Antibody Fv variants against an HTH cro/C1-type domain-containing protein

Target, an HTH cro/C1-type domain-containing protein: MYHRIRDLREDKDLNQEQLAKLLNISQTTYSRYESGKLDIPTQSLIKLADFYSTSVDYLLNLTDHQKPYPRN

Starting Fv, with heavy chain (HC) and light chain (LC) each numbered sequentially: VH: DVQLQESGPSLVKPSQTLSLTCSVTGDRIRYMKWSWIRKFPGNRLEYMGYVFFGDDTNYNPSLKSRISITRDTSKNQYYLDLNSVTTEDTATYYCANLADNYWGQGTLVTVSA VL: DIVLTQSPATLSVTPGNSVSLSCRASQSVSNRLHWYQQKSHESPRLLIKYASKRESGIPSRFRGRGRGTRFRLSINSVETEDFGMYFCQQRSPNSVTFGGGTKLEIK

Modelled complex:
């Protein structure tokens, strides 16, 4: 369960259909990503981190540091 | 830092179209909801609508027949067109990204003969 | 659509006293109710998000509470800089509305 991904979406005033459009997937697929019923593809995680200006580690609860790390 | 700036005429005649531009710096407008809000002389605020990714829009039902919100991602700008204005459309118009708490400074538009 | 009713329309207060402003929603908005201050010739300033969370840089004398349909903004020990308009706002993916406002003025 990736509650940070849901919290970030709700903080942007987006419903799941709008988030799915940003990722170019169905709303049903996005719902399964957010609930943890389907593993999130790496490319989708990278897109989500970019949309929210954060790191993949933050999205996955591996750190509490929300600002993204520098990238090469 | 993100900055929003409204521009356009300060005086519009009744029955004409009010057209405003919001120029955004410090963030790309492609992905989020970008809104217009207005404040009337009596200090009442009215949400007008937004434009979103894929040029999707959502408008205040009271304005739906007269309003158009569009964007140009290459210029990082979005626009308000309000048709068939009357003196009751005199207000200060703000562009905003409400979720991220970005507001323009506002521009007063007076509708008068 | 959701109607937000603010009361009172005007509140007169002597600096140093405390006030409470009311916002009532026509249907439940859960905690998705936000408070703004607007002074003359300025853009709206976000004070409280999600009913009770102060925005960064907002003094602790501003406090919000409520859930569902009834919300209040409290200002403890009002300062001269606090006079102006106060608006509640609800936001959802499909709807944004503002209350009619409360004018806070010096008594």
């Amino acid at each position: 369960m990736y509650h940070r991904i849901r919290d970030l979406r709700e903080d942007k005033d987006l419903n799941q259909e709008q988030l799915a459009k940003l990722l170019n997937i169905s709303q049903t697929t996005y719902s399964r990503y957010e609930s943890g019923k389907l593993d999130i593809p790496t490319q989708s995680l990278i897109k989500l981190a970019d949309f929210y200006s954060t790191s993949v580690d933050y999205l996955l609860n591996l750190t509490d540091h929300q600002k993204p790390y520098p990238r090469n | 830092d993100v900055q929003l700036q409204e521009s356009g005429p300060s005086l519009v005649k009744p029955s004409q179209t009010l057209s405003l531009t919001c120029s955004v710096t410090g963030d790309r407008i492609r992905y989020m909801k970008w809104s217009w809000i207005r404040k009337f002389p009596g200090n009442r605020l009215e949400y007008m609508g937004y434009v979103f990714f894929g040029d999707d829009t959502n408008y205040n039902p009271s304005l739906k027949s007269r309003i158009s919100i569009t964007r140009d991602t290459s210029k990082n700008q979005y626009y308000l067109d309000l048709n068939s204005v009357t003196t009751e459309d005199t207000a200060t118009y703000y562009c905003a990204n409400l979720a991220d708490n970005y507001w323009g400074q506002g521009t007063l538009v007076t509708v008068s003969a | 659509d959701i109607v937000l009713t603010q009361s009172p329309a005007t509140l007169s207060v002597t600096p140093g006293n405390s006030v409470s402003l009311s916002c009532r929603a026509s249907q439940s908005v859960s905690n998705r109710l936000h408070w703004y201050q607007q002074k003359s010739h300025e853009s709206p300033r976000l004070l409280i998000k999600y009913a009770s969370k102060r925005e960064s840089g907002i003094p602790s004398r501003f406090r919000g509470r409520g859930r569902g349909t009834r919300f209040r903004l409290s200002i403890n020990s009002v300062e001269t800089e606090d006079f102006g308009m106060y608006f509640c706002q609800q936001r959802s993916p499909n709807s944004v509305t503002f209350g009619g406002g409360t004018k806070l003025e010096i008594k």

All structures and binding outcomes here come from computation, not from measurement.

1. The first variant has phenylalanine in place of HC Tyr50, which hydrogen-bonds to target Gln18, and valine in place of LC Glu55, which has no stable contact. The pair is predicted to boost binding and is carried forward. Lacking the hydroxyl, HC Phe50 only grazes target Gln18, which now bonds to LC Asn94, while LC Val55 makes no lasting contact. The new bond may compensate for the old, but neither substitution can be credited alone.

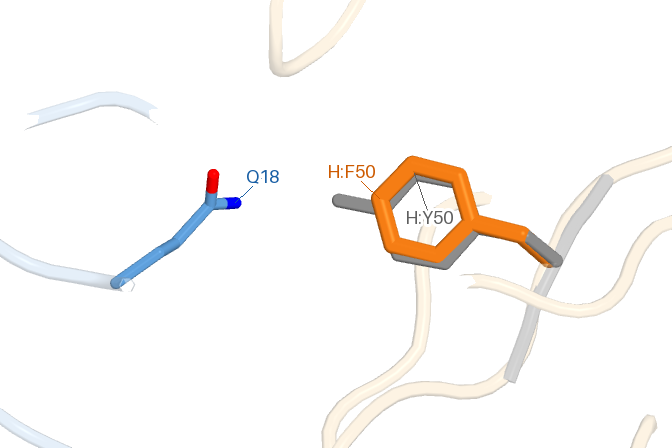
Phenylalanine in place of HC Tyr50 near target Gln18, with the old side chain gray, the new one orange and the target blue. The close-ups each come from a single predicted structure, whose polar contacts are dashed; the text goes by what most predictions agree on, which may be fewer bonds.

2. Methionine goes in place of HC Phe53, which lies against target Lys21 and Leu22, and leucine in place of LC Asn94, the partner of target Gln18. The result is a predicted loss against the best design so far. Methionine keeps both contacts, but leucine cannot make the hydrogen bond. HC Phe52 also leaves target Leu22, and HC Arg28 loses a salt bridge to target Asp50, so the cost may be spread over several sites.

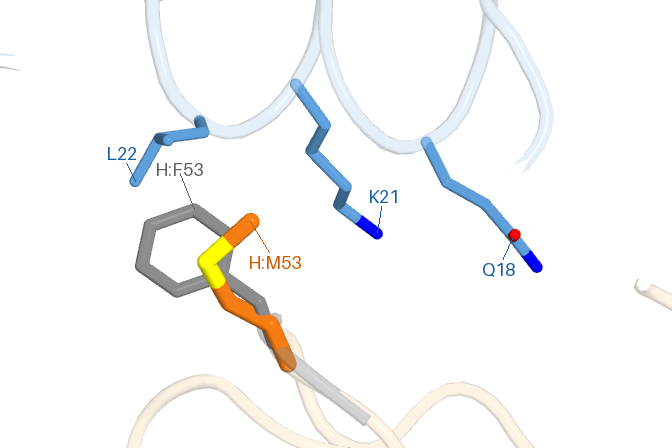
Methionine in place of HC Phe53, with target Gln18, Lys21 and Leu22.

3. This variant puts isoleucine in place of HC Phe52, which covers target Leu14, Gln18 and Leu22, and phenylalanine in place of HC Asp100, which forms a salt bridge with target Lys12. A large loss is predicted. No reliable complex emerges, plausibly because a broad ring and a complementary charge disappear together.

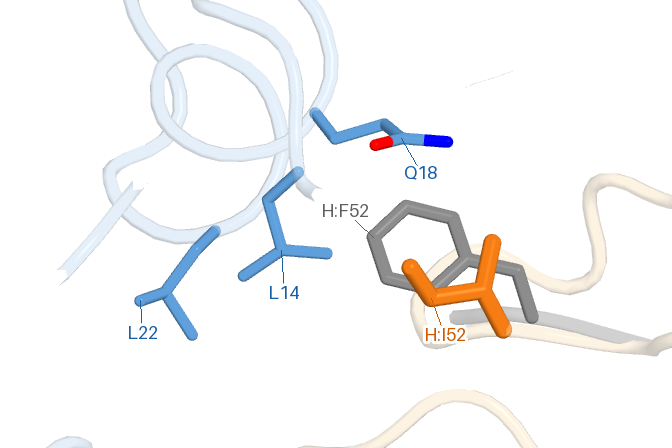
Isoleucine in place of HC Phe52, with target Leu14, Gln18 and Leu22.

4. The substitutions are histidine in place of HC Arg28, tryptophan in place of HC Phe53 and asparagine in place of LC Arg91. The arginines pair with target Asp50 and Asp13 respectively, and the phenylalanine touches target Lys21 and Leu22. Together they are predicted to diminish binding sharply. The Fv's placement becomes uncertain, so lost charge pairs and a bulkier ring are only possible causes.

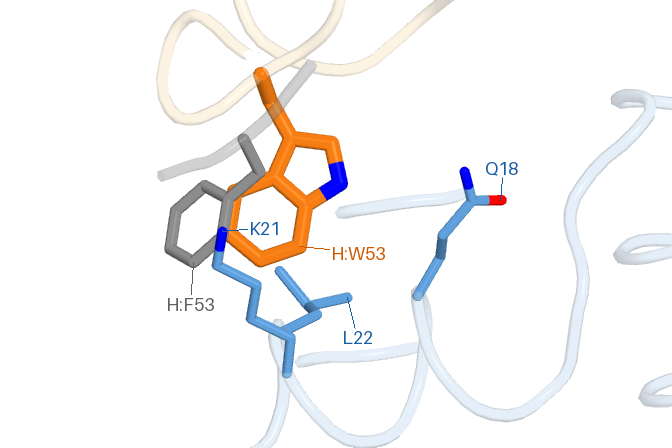
Tryptophan in place of HC Phe53, with target Gln18, Lys21 and Leu22.

5. Glutamate goes in place of HC Asp56, which pairs with target Lys21, and asparagine in place of LC Tyr50, which hydrogen-bonds to target Asp11. A predicted gain makes this the best design so far. Both interactions survive, and HC Glu56 adds a hydrogen bond to target Gln18, probably through the reach of its extra methylene. The bridge from HC Arg28 to target Asp50 disappears, which suggests it is dispensable.

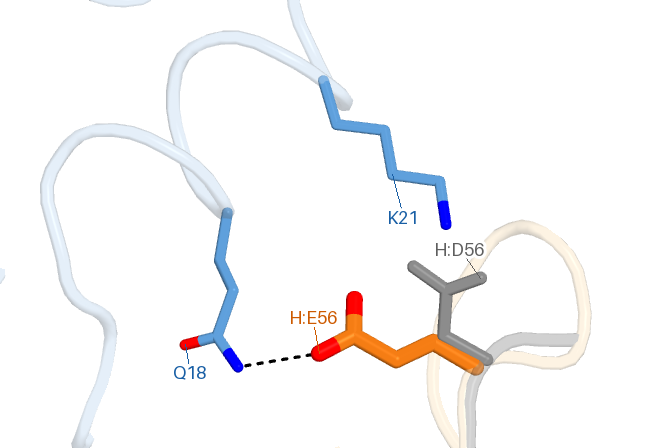
Glutamate in place of HC Asp56, with target Gln18 and Lys21.

6. This variant has leucine in place of HC Met32, tryptophan in place of HC Glu56 and threonine in place of LC Asn94. The methionine touches target Lys12 and Phe51, the other two bond to target Gln18, and the glutamate also pairs with target Lys21. The predicted loss is large. Leucine retains only target Phe51, tryptophan rests against target Glu17, Gln18 and Lys21, and threonine just brushes target Asn15. Nonpolar contact seems a poor exchange for the lost polar bonds, which include that from LC Asn50 to target Asp11.

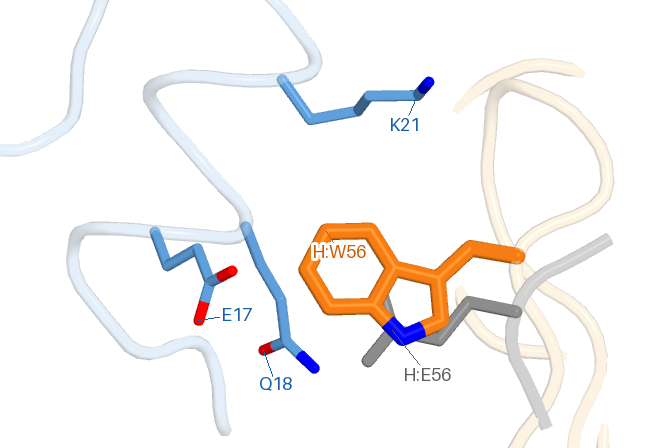
Tryptophan in place of HC Glu56, with target Glu17, Gln18 and Lys21.

7. Asparagine goes in place of both HC Ala99, which sits against target Lys12, and LC Arg91, which pairs with target Asp13. This is predicted to diminish binding greatly, and no dependable bound structure results. A neutral amide cannot replace arginine's charge, and the alanine site may have little spare room.

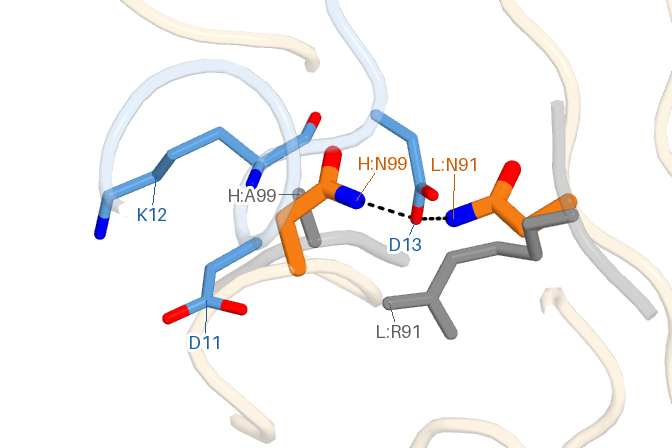
Asparagine in place of HC Ala99 and LC Arg91, with target Asp11, Lys12 and Asp13.

8. The substitutions are lysine in place of HC Met32, asparagine in place of LC Ser30 and lysine in place of LC Ser92. The methionine touches target Lys12 and Phe51, while neither serine has a stable contact. The set is predicted to boost binding and is kept. None of the new residues steadily touches the target, and HC Tyr31 loses target Phe51, so the contacts do not explain the gain. Added positive charge might suit the acidic target residues Glu10, Asp11 and Asp13 from a distance.

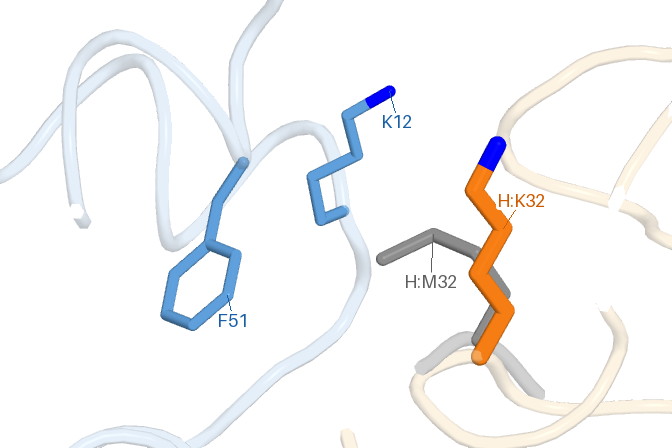
Lysine in place of HC Met32, with target Lys12 and Phe51.

9. Isoleucine goes in place of HC Tyr31, tyrosine in place of LC Arg32 and threonine in place of LC Pro93. HC Tyr31 touches target Leu22, the arginine lies along target Glu10 and pairs with Asp11, and the proline fits against target Asp13, Leu14 and Asn15. A large predicted loss follows. The complex is too uncertain to read, though losing a salt bridge and a rigid loop residue together could account for it.

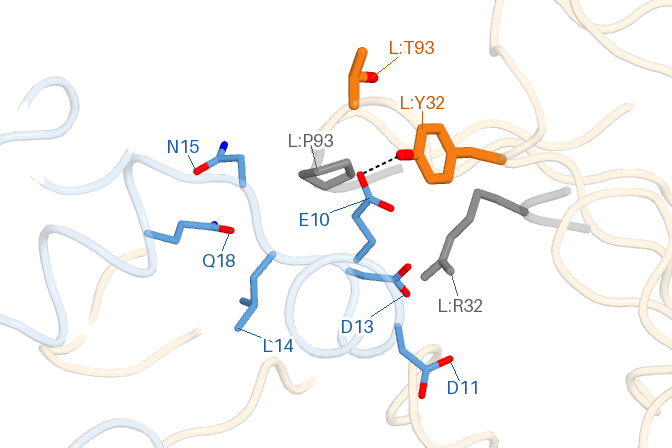
Tyrosine in place of LC Arg32 and threonine in place of LC Pro93, with target Glu10, Asp11, Asp13, Leu14, Asn15 and Gln18.

10. This variant has serine in place of both HC Ala99 and LC Pro93, and glycine in place of LC Asn94. The old residues meet target Lys12, the target's Asp13 to Asn15 loop and target Gln18, respectively. The changes are predicted to diminish binding. HC Ser99 still touches target Lys12, but both LC positions lose steady contact, perhaps because serine and glycine loosen a loop that proline holds in shape.

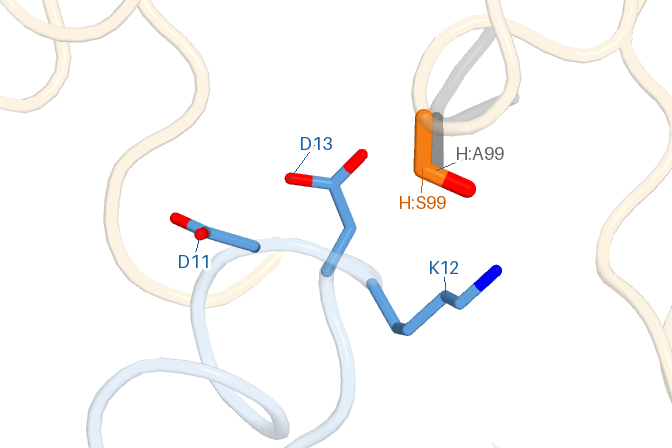
Serine in place of HC Ala99, with target Asp11, Lys12 and Asp13.

11. Methionine goes in place of HC Tyr31, asparagine in place of LC Arg32 and threonine in place of LC Asn94. On the target, the tyrosine touches Leu22, the arginine Glu10 and Asp11, and the outgoing asparagine Gln18. The outcome is a steep predicted loss. Methionine reaches target Leu22 and Phe51, but the salt bridge to target Asp11 and the LC bond to target Gln18 vanish, making the LC substitutions the likelier cause.

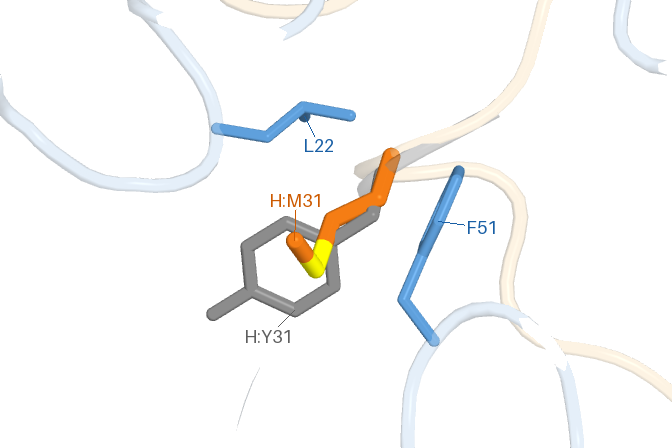
Methionine in place of HC Tyr31, with target Leu22 and Phe51.

12. The variant carries leucine in place of HC Phe52, which spans target Leu14, Gln18 and Leu22, and serine in place of LC Pro93, which rests on the target's Asp13 to Asn15 loop. Binding is predicted to diminish greatly. Leucine misses target Leu22, and serine only skims target Asn15. Neighbors pick up some contacts, but HC Lys33 loses its bond to target Gln18 and HC Phe53 leaves target Lys21, suggesting that the smaller residues let the interface shift.

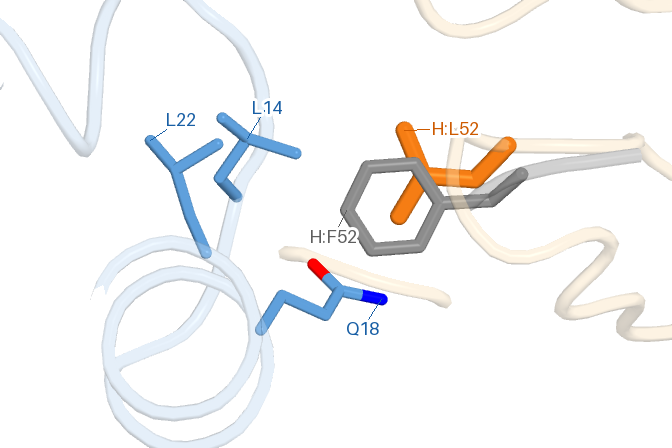
Leucine in place of HC Phe52, with target Leu14, Gln18 and Leu22.

13. Isoleucine goes in place of HC Glu56, the partner of target Gln18 and Lys21, and serine in place of LC Pro93, which contacts target Asp13, Leu14 and Asn15. This brings a large predicted loss. Isoleucine touches target Lys21 but offers neither charge nor hydrogen bond, and serine hardly reaches target Asn15. Weakening two separate parts of the interface probably compounds the cost.

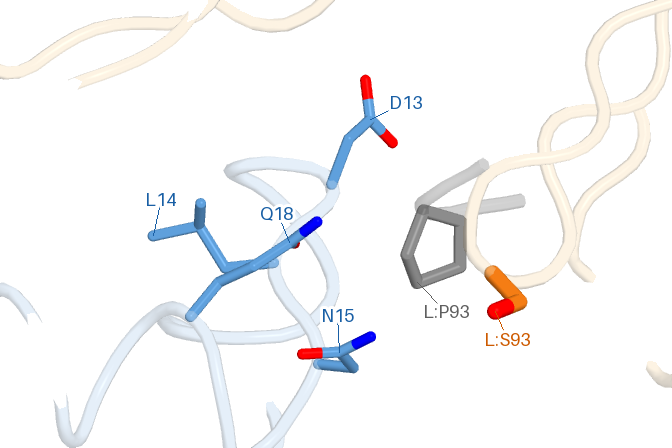
Serine in place of LC Pro93, with target Asp13, Leu14, Asn15 and Gln18.

14. This variant has lysine in place of LC Arg32 and phenylalanine in place of LC Arg91, which form salt bridges with target Asp11 and Asp13 respectively. A loss is predicted. Lysine pairs with target Glu10 instead, and phenylalanine lies against target Asp13 without balancing its charge. Both aspartates lose a salt bridge, though the remaining contacts may soften the effect.

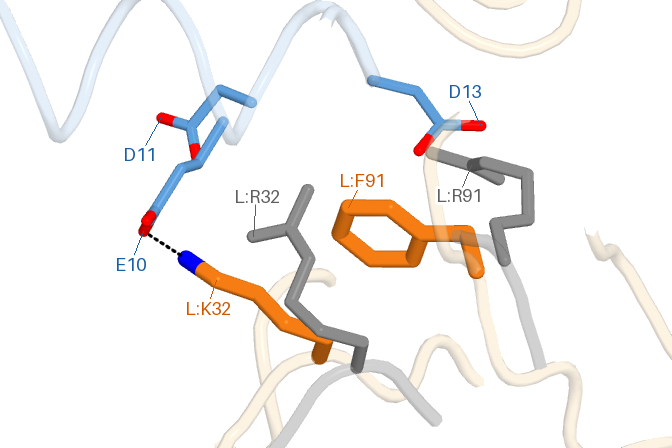
Lysine in place of LC Arg32 and phenylalanine in place of LC Arg91, with target Glu10, Asp11 and Asp13.

15. Isoleucine goes in place of LC Arg32, which meets target Glu10 and Asp11, and leucine in place of LC Asn94, which bonds to target Gln18. The pair is predicted to diminish binding severely. Isoleucine has no stable contact, leucine only grazes target Asn15 and Gln18, and LC Asn50 loses its bond to target Asp11. Hydrocarbon side chains appear ill suited to this polar surface.

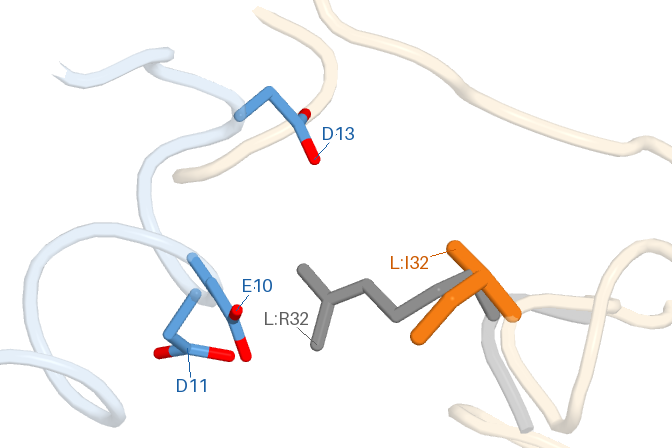
Isoleucine in place of LC Arg32, with target Glu10, Asp11 and Asp13.

16. The substitutions are tyrosine in place of HC Phe52, valine in place of LC Arg91 and histidine in place of LC Pro93. The phenylalanine covers target Leu14, Gln18 and Leu22, the arginine pairs with target Asp13, and the proline lies on the same target loop. The predicted loss is large, with no trustworthy placement of the Fv. A hydroxyl among leucines, a missing charge and an altered loop could each contribute.

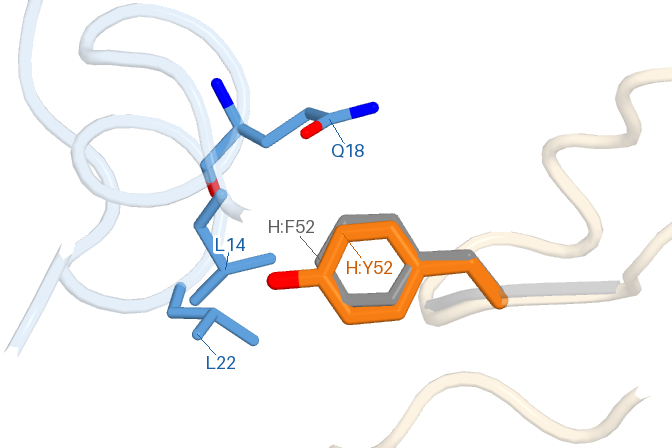
Tyrosine in place of HC Phe52, laid onto the earlier design's pose, with target Leu14, Gln18 and Leu22.

17. Glutamine goes in place of HC Phe53, which touches target Lys21 and Leu22, with lysine in place of LC Arg32 and histidine in place of LC Asn50, both partners of target Asp11. These are predicted to diminish binding strongly. Glutamine and histidine keep their predecessors' contacts, while lysine pairs with target Glu10 instead. The contacts only partly explain so large a loss, though a polar amide may cover target Leu22 less well than a ring.

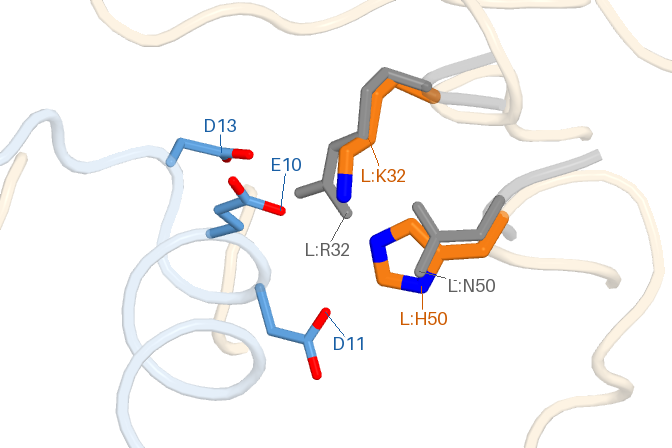
Lysine in place of LC Arg32 and histidine in place of LC Asn50, with target Glu10, Asp11 and Asp13.

18. This variant puts glutamine in place of HC Phe52, which rests on target Leu14, Gln18 and Leu22, and aspartate in place of LC Asn94, which bonds to target Gln18. It gives a large predicted loss and no reliable complex. Glutamine probably suits the leucines poorly, and aspartate may be repelled by the target's nearby acidic residues.

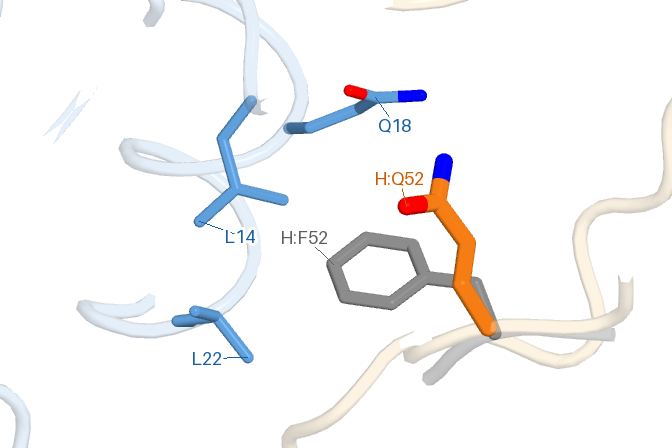
Glutamine in place of HC Phe52, laid onto the earlier design's pose, with target Leu14, Gln18 and Leu22.

The best design overall is variant 8, a large predicted gain over the start, with a confidently modelled interface. It carries HC Lys32, Phe50 and Glu56 and LC Asn30, Asn50, Val55 and Lys92, accumulated in variants 1, 5 and 8.

Final sequence: VH: DVQLQESGPSLVKPSQTLSLTCSVTGDRIRYKKWSWIRKFPGNRLEYMGFVFFGDETNYNPSLKSRISITRDTSKNQYYLDLNSVTTEDTATYYCANLADNYWGQGTLVTVSA VL: DIVLTQSPATLSVTPGNSVSLSCRASQSVNNRLHWYQQKSHESPRLLIKNASKRVSGIPSRFRGRGRGTRFRLSINSVETEDFGMYFCQQRKPNSVTFGGGTKLEIK

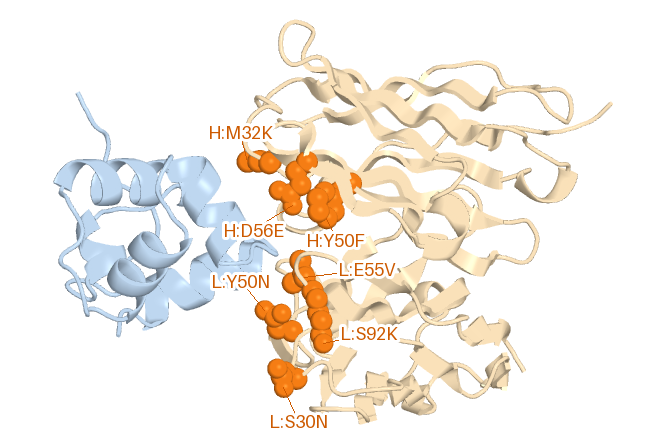
The final complex, with the target pale blue, the binder pale orange and side chains that differ from the start as orange spheres.

The predictions favor a binder that combines aromatic cover with matched charges, although every variant changes several residues, so individual roles are inferred. Target Leu14 and Leu22 are best covered by phenylalanine at HC 52, supported by HC Phe53 and Tyr31. Target Asp11 and Asp13 favor arginines at LC 32 and 91, with a hydrogen bond from LC Asn50. Target Lys12 and Lys21 pair with acids at HC 100 and 56, where HC Glu56 also reaches target Gln18. That glutamine bonds as well to LC Asn94 and to HC Lys33, which is never varied, while LC Pro93 fits the target's Asp13 to Asn15 loop.

The predictions disfavor combinations that shrink the HC 52 and 53 side chains or make them polar, remove the paired charges of the final interface, or replace LC Pro93 or Asn94. Even lysine at LC 32 keeps the charge but changes partner. Substitutions fare best when they retain or extend polar bonding, or fall at the edge of the interface.